The starting design is a nanobody (VHH) with no reliably predicted position on its target, an RNA-binding protein from a Planctomycetota bacterium. All structures and binding outcomes here come from computation rather than measurement.

Target: MAGSNEISRRDGLTLAQAVKAAGLAETGGQGKFIIREGQIRVNGVPETKPGAQLKVGDRIAMDGEPEWIVTE

Starting design: QVQLQESGGGLVQAGGSLRLSCAASGSISSDDIMGWYRQAPGKEREFVAAISGGGTPYYADSVKGRFTISRDNAKNTVYLQMNSLKPEDTAVYYCAVHELSENDEVYWGQGTQVTVSS

Co-folded model of the target and the binder:
Amino acid sequence: MAGSNEISRRDGLTLAQAVKAAGLAETGGQGKFIIREGQIRVNGVPETKPGAQLKVGDRIAMDGEPEWIVTE
Amino acid sequence: QVQLQESGGGLVQAGGSLRLSCAASGSISSDDIMGWYRQAPGKEREFVAAISGGGTPYYADSVKGRFTISRDNAKNTVYLQMNSLKPEDTAVYYCAVHELSENDEVYWGQGTQVTVSS
């Protein structure tokens, strides 16, 4: 069920933090790599900045993986 | 210090296949990412494919479904199986190792030419 793929924004959330929290990367370095190489889409568009701030409702995707949604 | 040696490049007809290999000497961590980039004449070097030490592959959109990356950690070797080659795949292909420690070092091979004729 899709409701289990959520990441809380709380005090702020960067794309690098979200990628690691979602288990899309094993390490922080790997997460930065896949973001920089355009493997991660935010709302359907590749985002290459690991430090990009995410907003509630943003959808994070990587091919072959379930989609994640940013929540409160 | 990591040294990289590519092999397997050459001339091939459109629709054909090639397999590139890249052997790394020196210390490679299981956390390091091995991969391939390419540079066509007059263009910027572009990402092709990479694979983590754990075996997770990543591909550029332009090669998905045609190229397959694999890794043999015991031999410190990465492979790129290139199928259904097109003339636009013509480029120098570079092996890279991303040392994703504190320094974020990238080591590059000298490159191998791939030419796809129509």
């Amino acid at each position: 069920m899709a409701g289990s793929n959520e990441i809380s924004r709380r005090d702020g959330l960067t794309l690098a933090q979200a990628v690691k929290a979602a288990g899309l990367a094993e390490t922080g370095g790997q997460g930065k790599f896949i973001i920089r190489e355009g493997q991660i889409r935010v709302n359907g568009v590749p985002e290459t900045k690991p430090g990009a701030q995410l907003k509630v409702g943003d959808r994070i995707a990587m091919d072959g993986e379930p989609e994640w949604i940013v929540t409160e | 210090q990591v040294q990289l040696q590519e092999s397997g490049g050459g001339l091939v007809q459109a629709g054909g296949s090639l397999r590139l290999s890249c052997a790394a000497s020196g210390s490679i961590s299981s956390d390091d990412i091995m991969g391939w980039y390419r540079q066509a004449p007059g263009k910027e070097r572009e990402f092709v494919a990479a694979i983590s030490g754990g075996g997770t592959p990543y591909y550029a959109d332009s090669v998905k479904g045609r190229f397959t990356i694999s890794r043999d950690n015991a031999k410190n070797t990465v492979y790129l199986q290139m199928n259904s080659l097109k003339p636009e795949d013509t480029a120098v292909y570079y092996c890279a190792v991303h040392e994703l420690s504190e320094n974020d070092e990238v080591y590059w091979g000298q490159g191998t030419q791939v030419t796809v004729s129509s």

Numbering is sequential along each chain, with no antibody scheme. Each trial alters the working design, the best so far, and is compared with it.

## Trial 1

Q: What does A50Y + Y59P do in CDR2?

A: The pair is predicted to be damaging. It adds bulk at 50 and restricts the backbone at 59, but without a dependable pose before or after, contacts cannot explain the result.

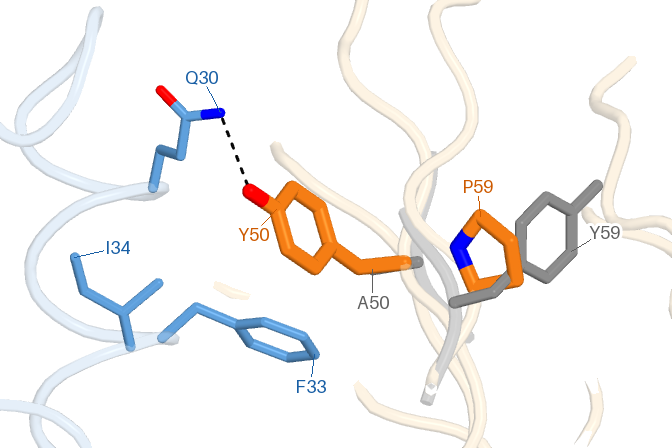
A50Y + Y59P near target Q30, F33 and I34, with old side chains gray, new ones orange and target residues blue. Throughout, dashed lines are the polar contacts of just the one model drawn; the text counts only contacts that most of the models share.

## Trial 2

Q: How does D31P + A50P fare?

A: These prolines, in CDR1 and CDR2, are predicted to be damaging. Each removes a backbone hydrogen-bond donor and may strain the fold. The binder's placement remains uncertain.

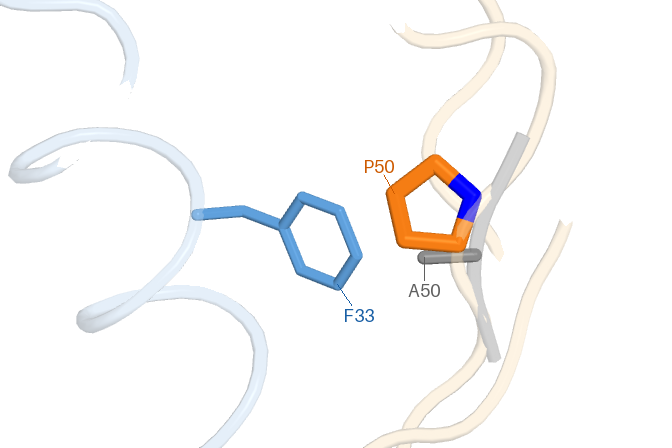
A50P near target F33.

## Trial 3

Q: What about Y58I + D104V?

A: Together they are predicted to be damaging. Branched hydrocarbon side chains replace a CDR2 ring and a CDR3 charge, and no trustworthy interface emerges.

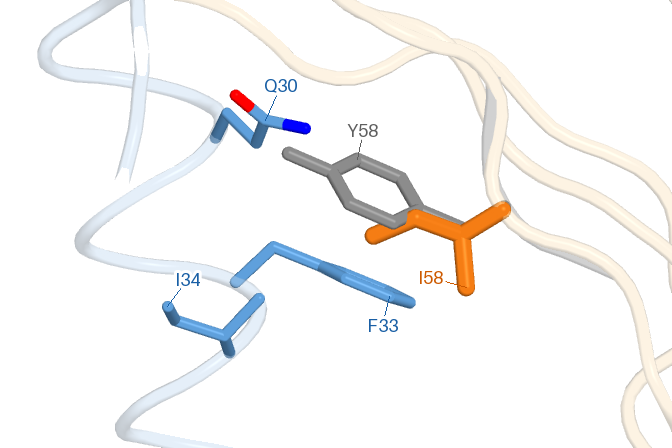
Y58I near target Q30, F33 and I34.

## Trial 4

Q: What follows from G54S + Y59I?

A: This CDR2 combination is predicted to be damaging. It adds a hydroxyl and removes an aromatic ring, with no reliable contacts to show which matters.

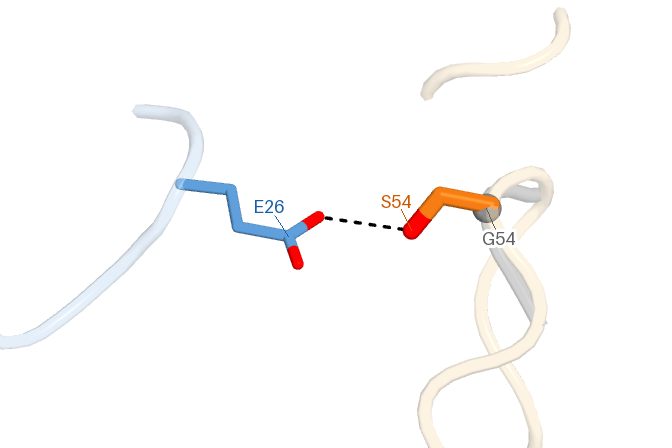
G54S near target E26.

## Trial 5

Q: What is the effect of D31Y + L100V?

A: The pair is predicted to be tolerated. Contacts do appear: Y31 in CDR1 makes a backbone hydrogen bond to target Q30, and V100 in CDR3 rests against target G29. They bring no clear gain, so neither substitution is kept.

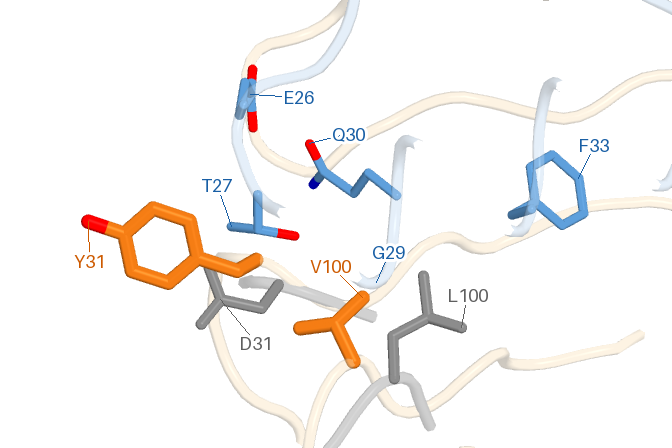
D31Y + L100V near target E26, T27, G29, Q30 and F33.

## Trial 6

Q: How does Y58L + D104N turn out?

A: It is predicted to be damaging. Leucine removes the CDR2 ring and asparagine neutralizes a CDR3 acid, while the pose stays unresolved.

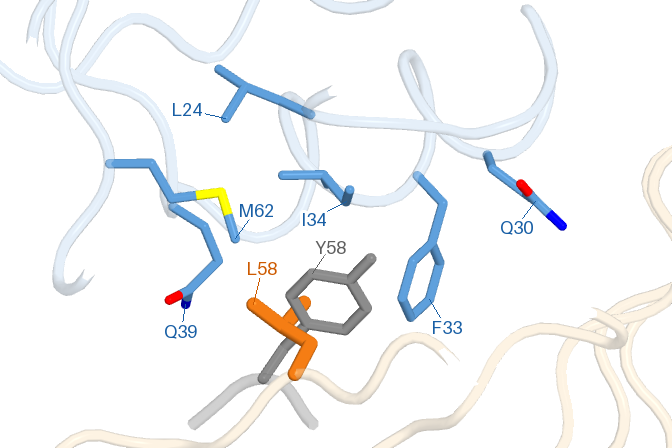
Y58L near target Q30, F33, I34 and Q39.

## Trial 7

Q: What happens with S52D + Y58V?

A: Adding an acid to CDR2 while shrinking residue 58 is predicted to be damaging. The modelled complex is too uncertain to say why.

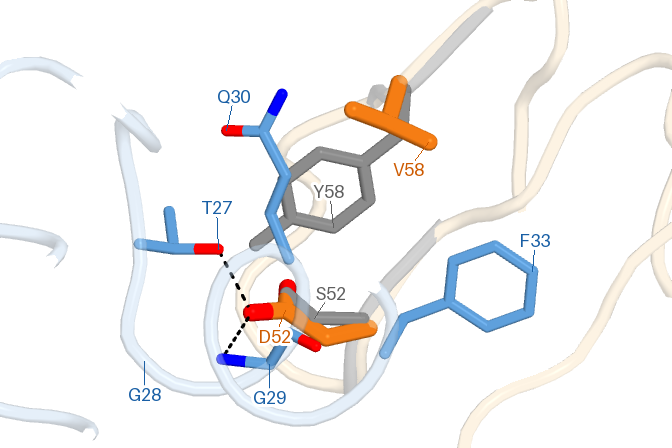
S52D + Y58V near target T27, G29, Q30 and F33.

## Trial 8

Q: And S52E + Y58L?

A: This pair is also predicted to be damaging. A longer acid and a larger aliphatic side chain than in the previous trial still leave the binder unplaced.

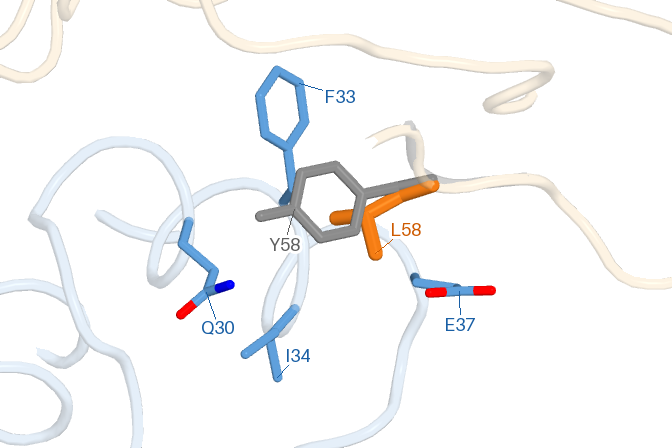
Y58L near target Q30, F33, I34 and E37.

## Trial 9

Q: What comes of D31A + Y58E?

A: Moving a negative charge from CDR1 to CDR2 is predicted to be damaging, again without a credible pose. Every replacement of Y58 so far has had a partner substitution, so none can be blamed alone.

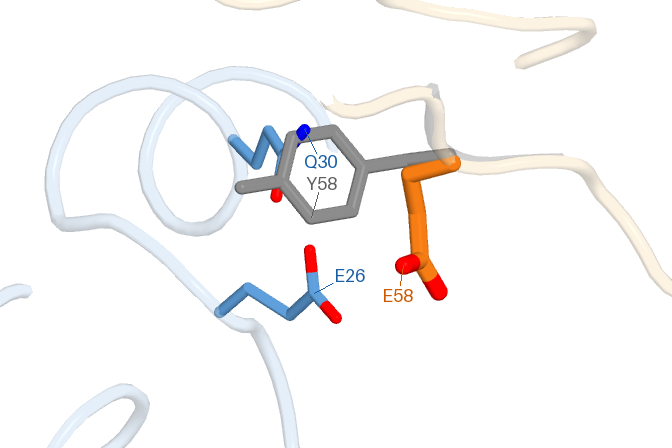
Y58E near target E26 and Q30.

## Trial 10

Q: What does V106T do?

A: It is predicted to be tolerated. Threonine resembles valine in shape and makes no lasting target contact from this CDR3 position. The starting sequence remains the working design.

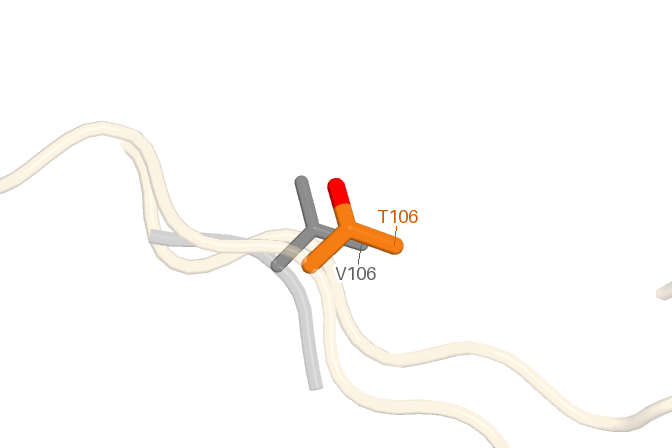
V106T, with no target residue close enough to draw.

## Trial 11

Q: How does G54S + Y58W fare?

A: The pair is predicted to be strongly advantageous and becomes the working design. Previously unplaced, CDR2 now has defined contacts. S54 hydrogen-bonds to E26 in a target loop, while W58 lies against the target's helical Q30, F33 and I34 and loop residue Q39. Tryptophan's broad ring plausibly suits this partly hydrophobic patch, though this trial cannot divide the credit.

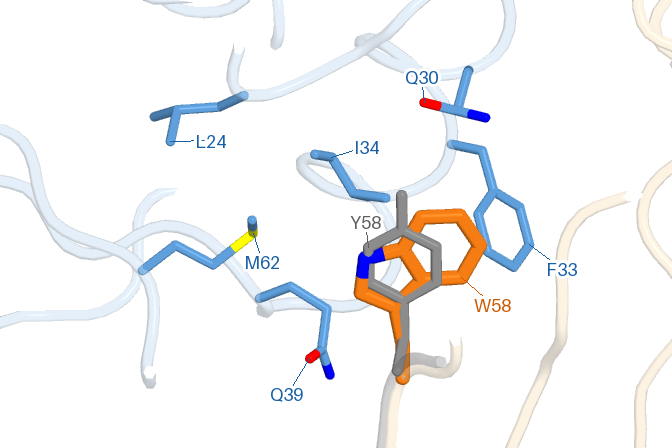
Y58W near target Q30, F33, I34 and Q39.

## Trial 12

Q: What is the result of L100M?

A: It is predicted to be severely damaging. L100 in CDR3 sits against target G29 and Q30, whereas with methionine the pose becomes unreliable. Glycine leaves the helix backbone exposed, and a branched side chain may fit there better than a long, flexible one. That would agree with V100 reaching G29 earlier.

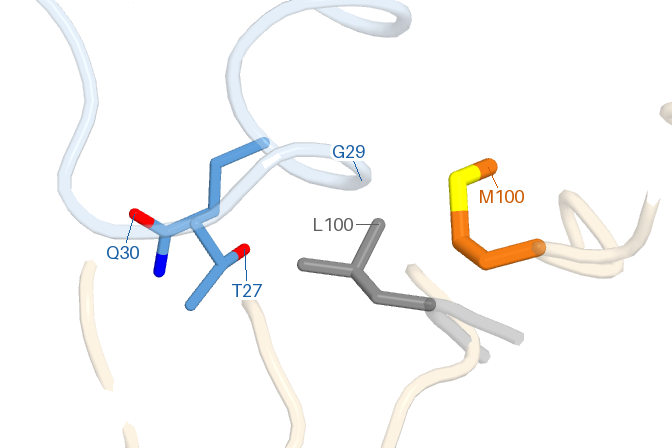
L100M near target T27, G29 and Q30.

## Trial 13

Q: What happens with W58Y?

A: Restoring tyrosine is predicted to be damaging, so W58 stays. Y58 still touches target I34 and Q39 and hydrogen-bonds to Q30, but no longer packs against F33 or Q30. Binder L100 also loses Q30. With S54 unchanged, this isolates a benefit from tryptophan, whose wider surface seems worth more than tyrosine's hydrogen bond.

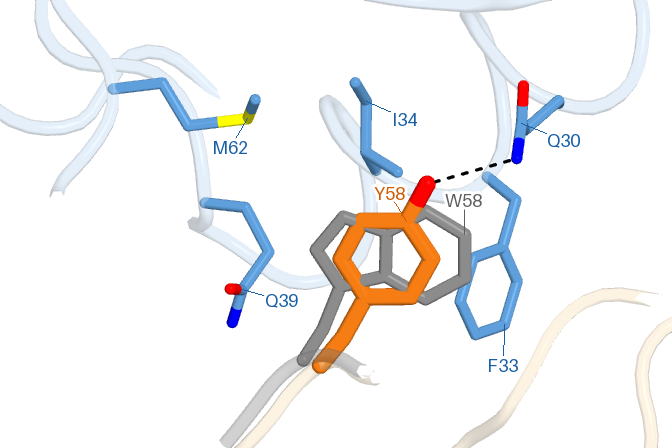
W58Y near target Q30, F33, I34 and Q39.

## Trial 14

Q: What does S101E do in CDR3?

A: It is predicted to be advantageous and joins the working design. Serine has no persistent target contact. Glutamate reaches target T27, packing against it and hydrogen-bonding to both it and the G29 backbone. A carboxylate probably suits this spot because the first turn of a helix offers unpaired backbone NH groups. Binder L100 also shifts from target Q30 to F33.

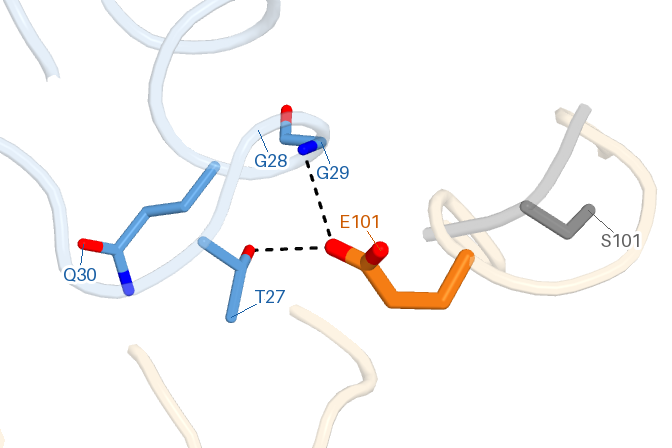
S101E near target T27, G28, G29 and Q30.

## Trial 15

Q: How does H98T + E101S turn out?

A: This CDR3 pair is predicted to be heavily damaging. Residue 98 still meets target F33, but S101 gives up glutamate's bonds to T27 and G29 and only grazes K32. Binder W58 and L100 lose target F33, and binder I33 loses Q30. A new salt bridge from binder D104 to target K32 does not compensate. Undoing S101E probably explains part of the decline, and H98T may add to it.

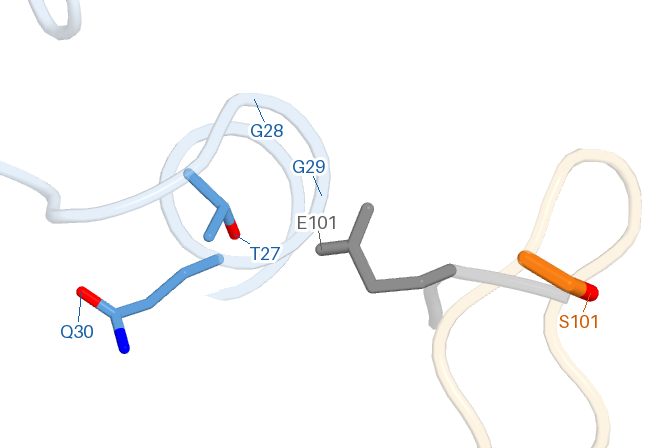
E101S near target T27, G28, G29 and Q30.

## Trial 16

Q: What about H98I + E99R?

A: The combination is predicted to be advantageous, and both CDR3 substitutions are carried forward. Isoleucine, like histidine, contacts target F33 and may be a better nonpolar partner for it. Neither glutamate nor arginine at 99 engages the target consistently, so the charge reversal could act indirectly. Neither substitution is tested alone.

Elsewhere, binder F47 gains contact with F33, and L100 gains packing and a backbone hydrogen bond with target K32. The salt bridge from binder D61 to target R41 disappears.

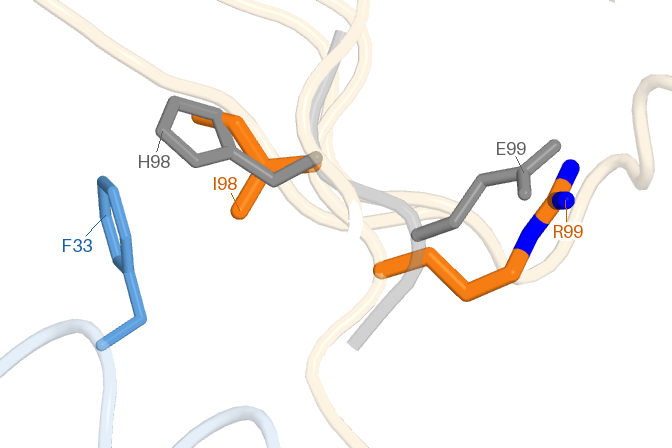
H98I + E99R near target F33.

## Trial 17

Q: What is the effect of Y59H?

A: It is predicted to be damaging, and Y59 is retained. Both residues make a backbone hydrogen bond from CDR2 to target Q39, and the D61 bridge to target R41 even returns. The contacts do not account for the decline.

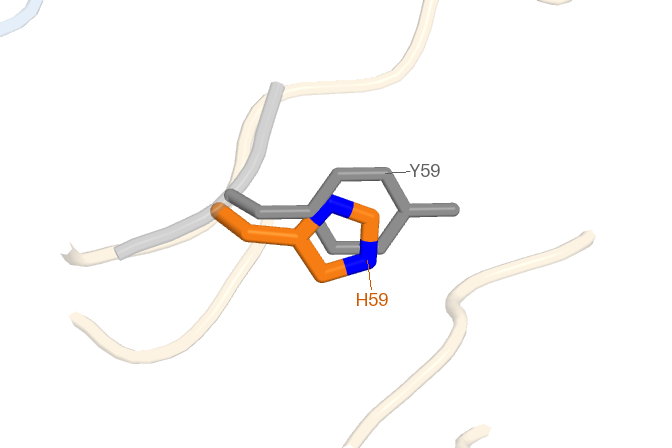
Y59H, with no target residue close enough to draw.

## The final design

The best design overall comes from trial 16 and carries G54S + Y58W + H98I + E99R + S101E. Its modelled interface is confident, and it is predicted to be strongly advantageous relative to the start.

Final design: QVQLQESGGGLVQAGGSLRLSCAASGSISSDDIMGWYRQAPGKEREFVAAISGSGTPWYADSVKGRFTISRDNAKNTVYLQMNSLKPEDTAVYYCAVIRLEENDEVYWGQGTQVTVSS

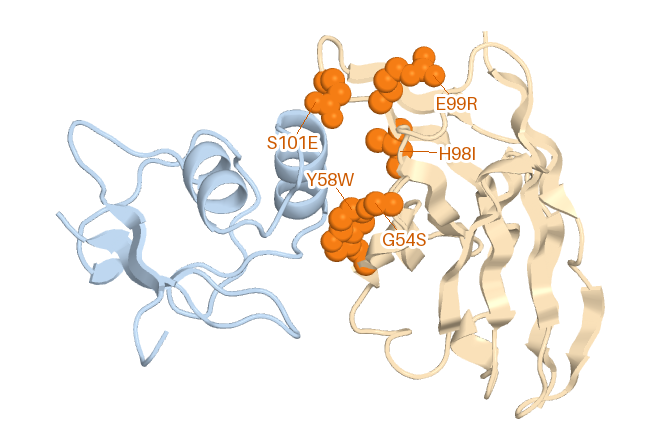
The final complex, with the target pale blue, the binder pale orange and side chains that differ from the start as orange spheres.

## What this target wants

The predictions favor a nonpolar cluster around target F33, formed by binder I33, F47, A50, W58, I98 and L100. Within it, they prefer tryptophan at 58, spanning target Q30, F33, I34 and Q39, and leucine at 100, against G29, K32 and F33.

Polar contacts surround this core. Glutamate is favored at 101, where it meets target T27 and the G29 backbone. In the final model, binder S54 hydrogen-bonds to target E26, Y37 to E37, and the Y59 backbone to Q39. Binder D104 forms salt bridges with target K32 and R36, as does K64 with D63, although binder D61 brings a like charge close to D63.

The predictions argue against tyrosine in place of W58, methionine at 100, histidine at 59 and shortening E101 to serine. Prolines, acids at 52 and non-aromatic residues at 58 also fare poorly, though only ever in pairs. An extra hydrogen bond or salt bridge is not expected to make up for lost packing around target F33.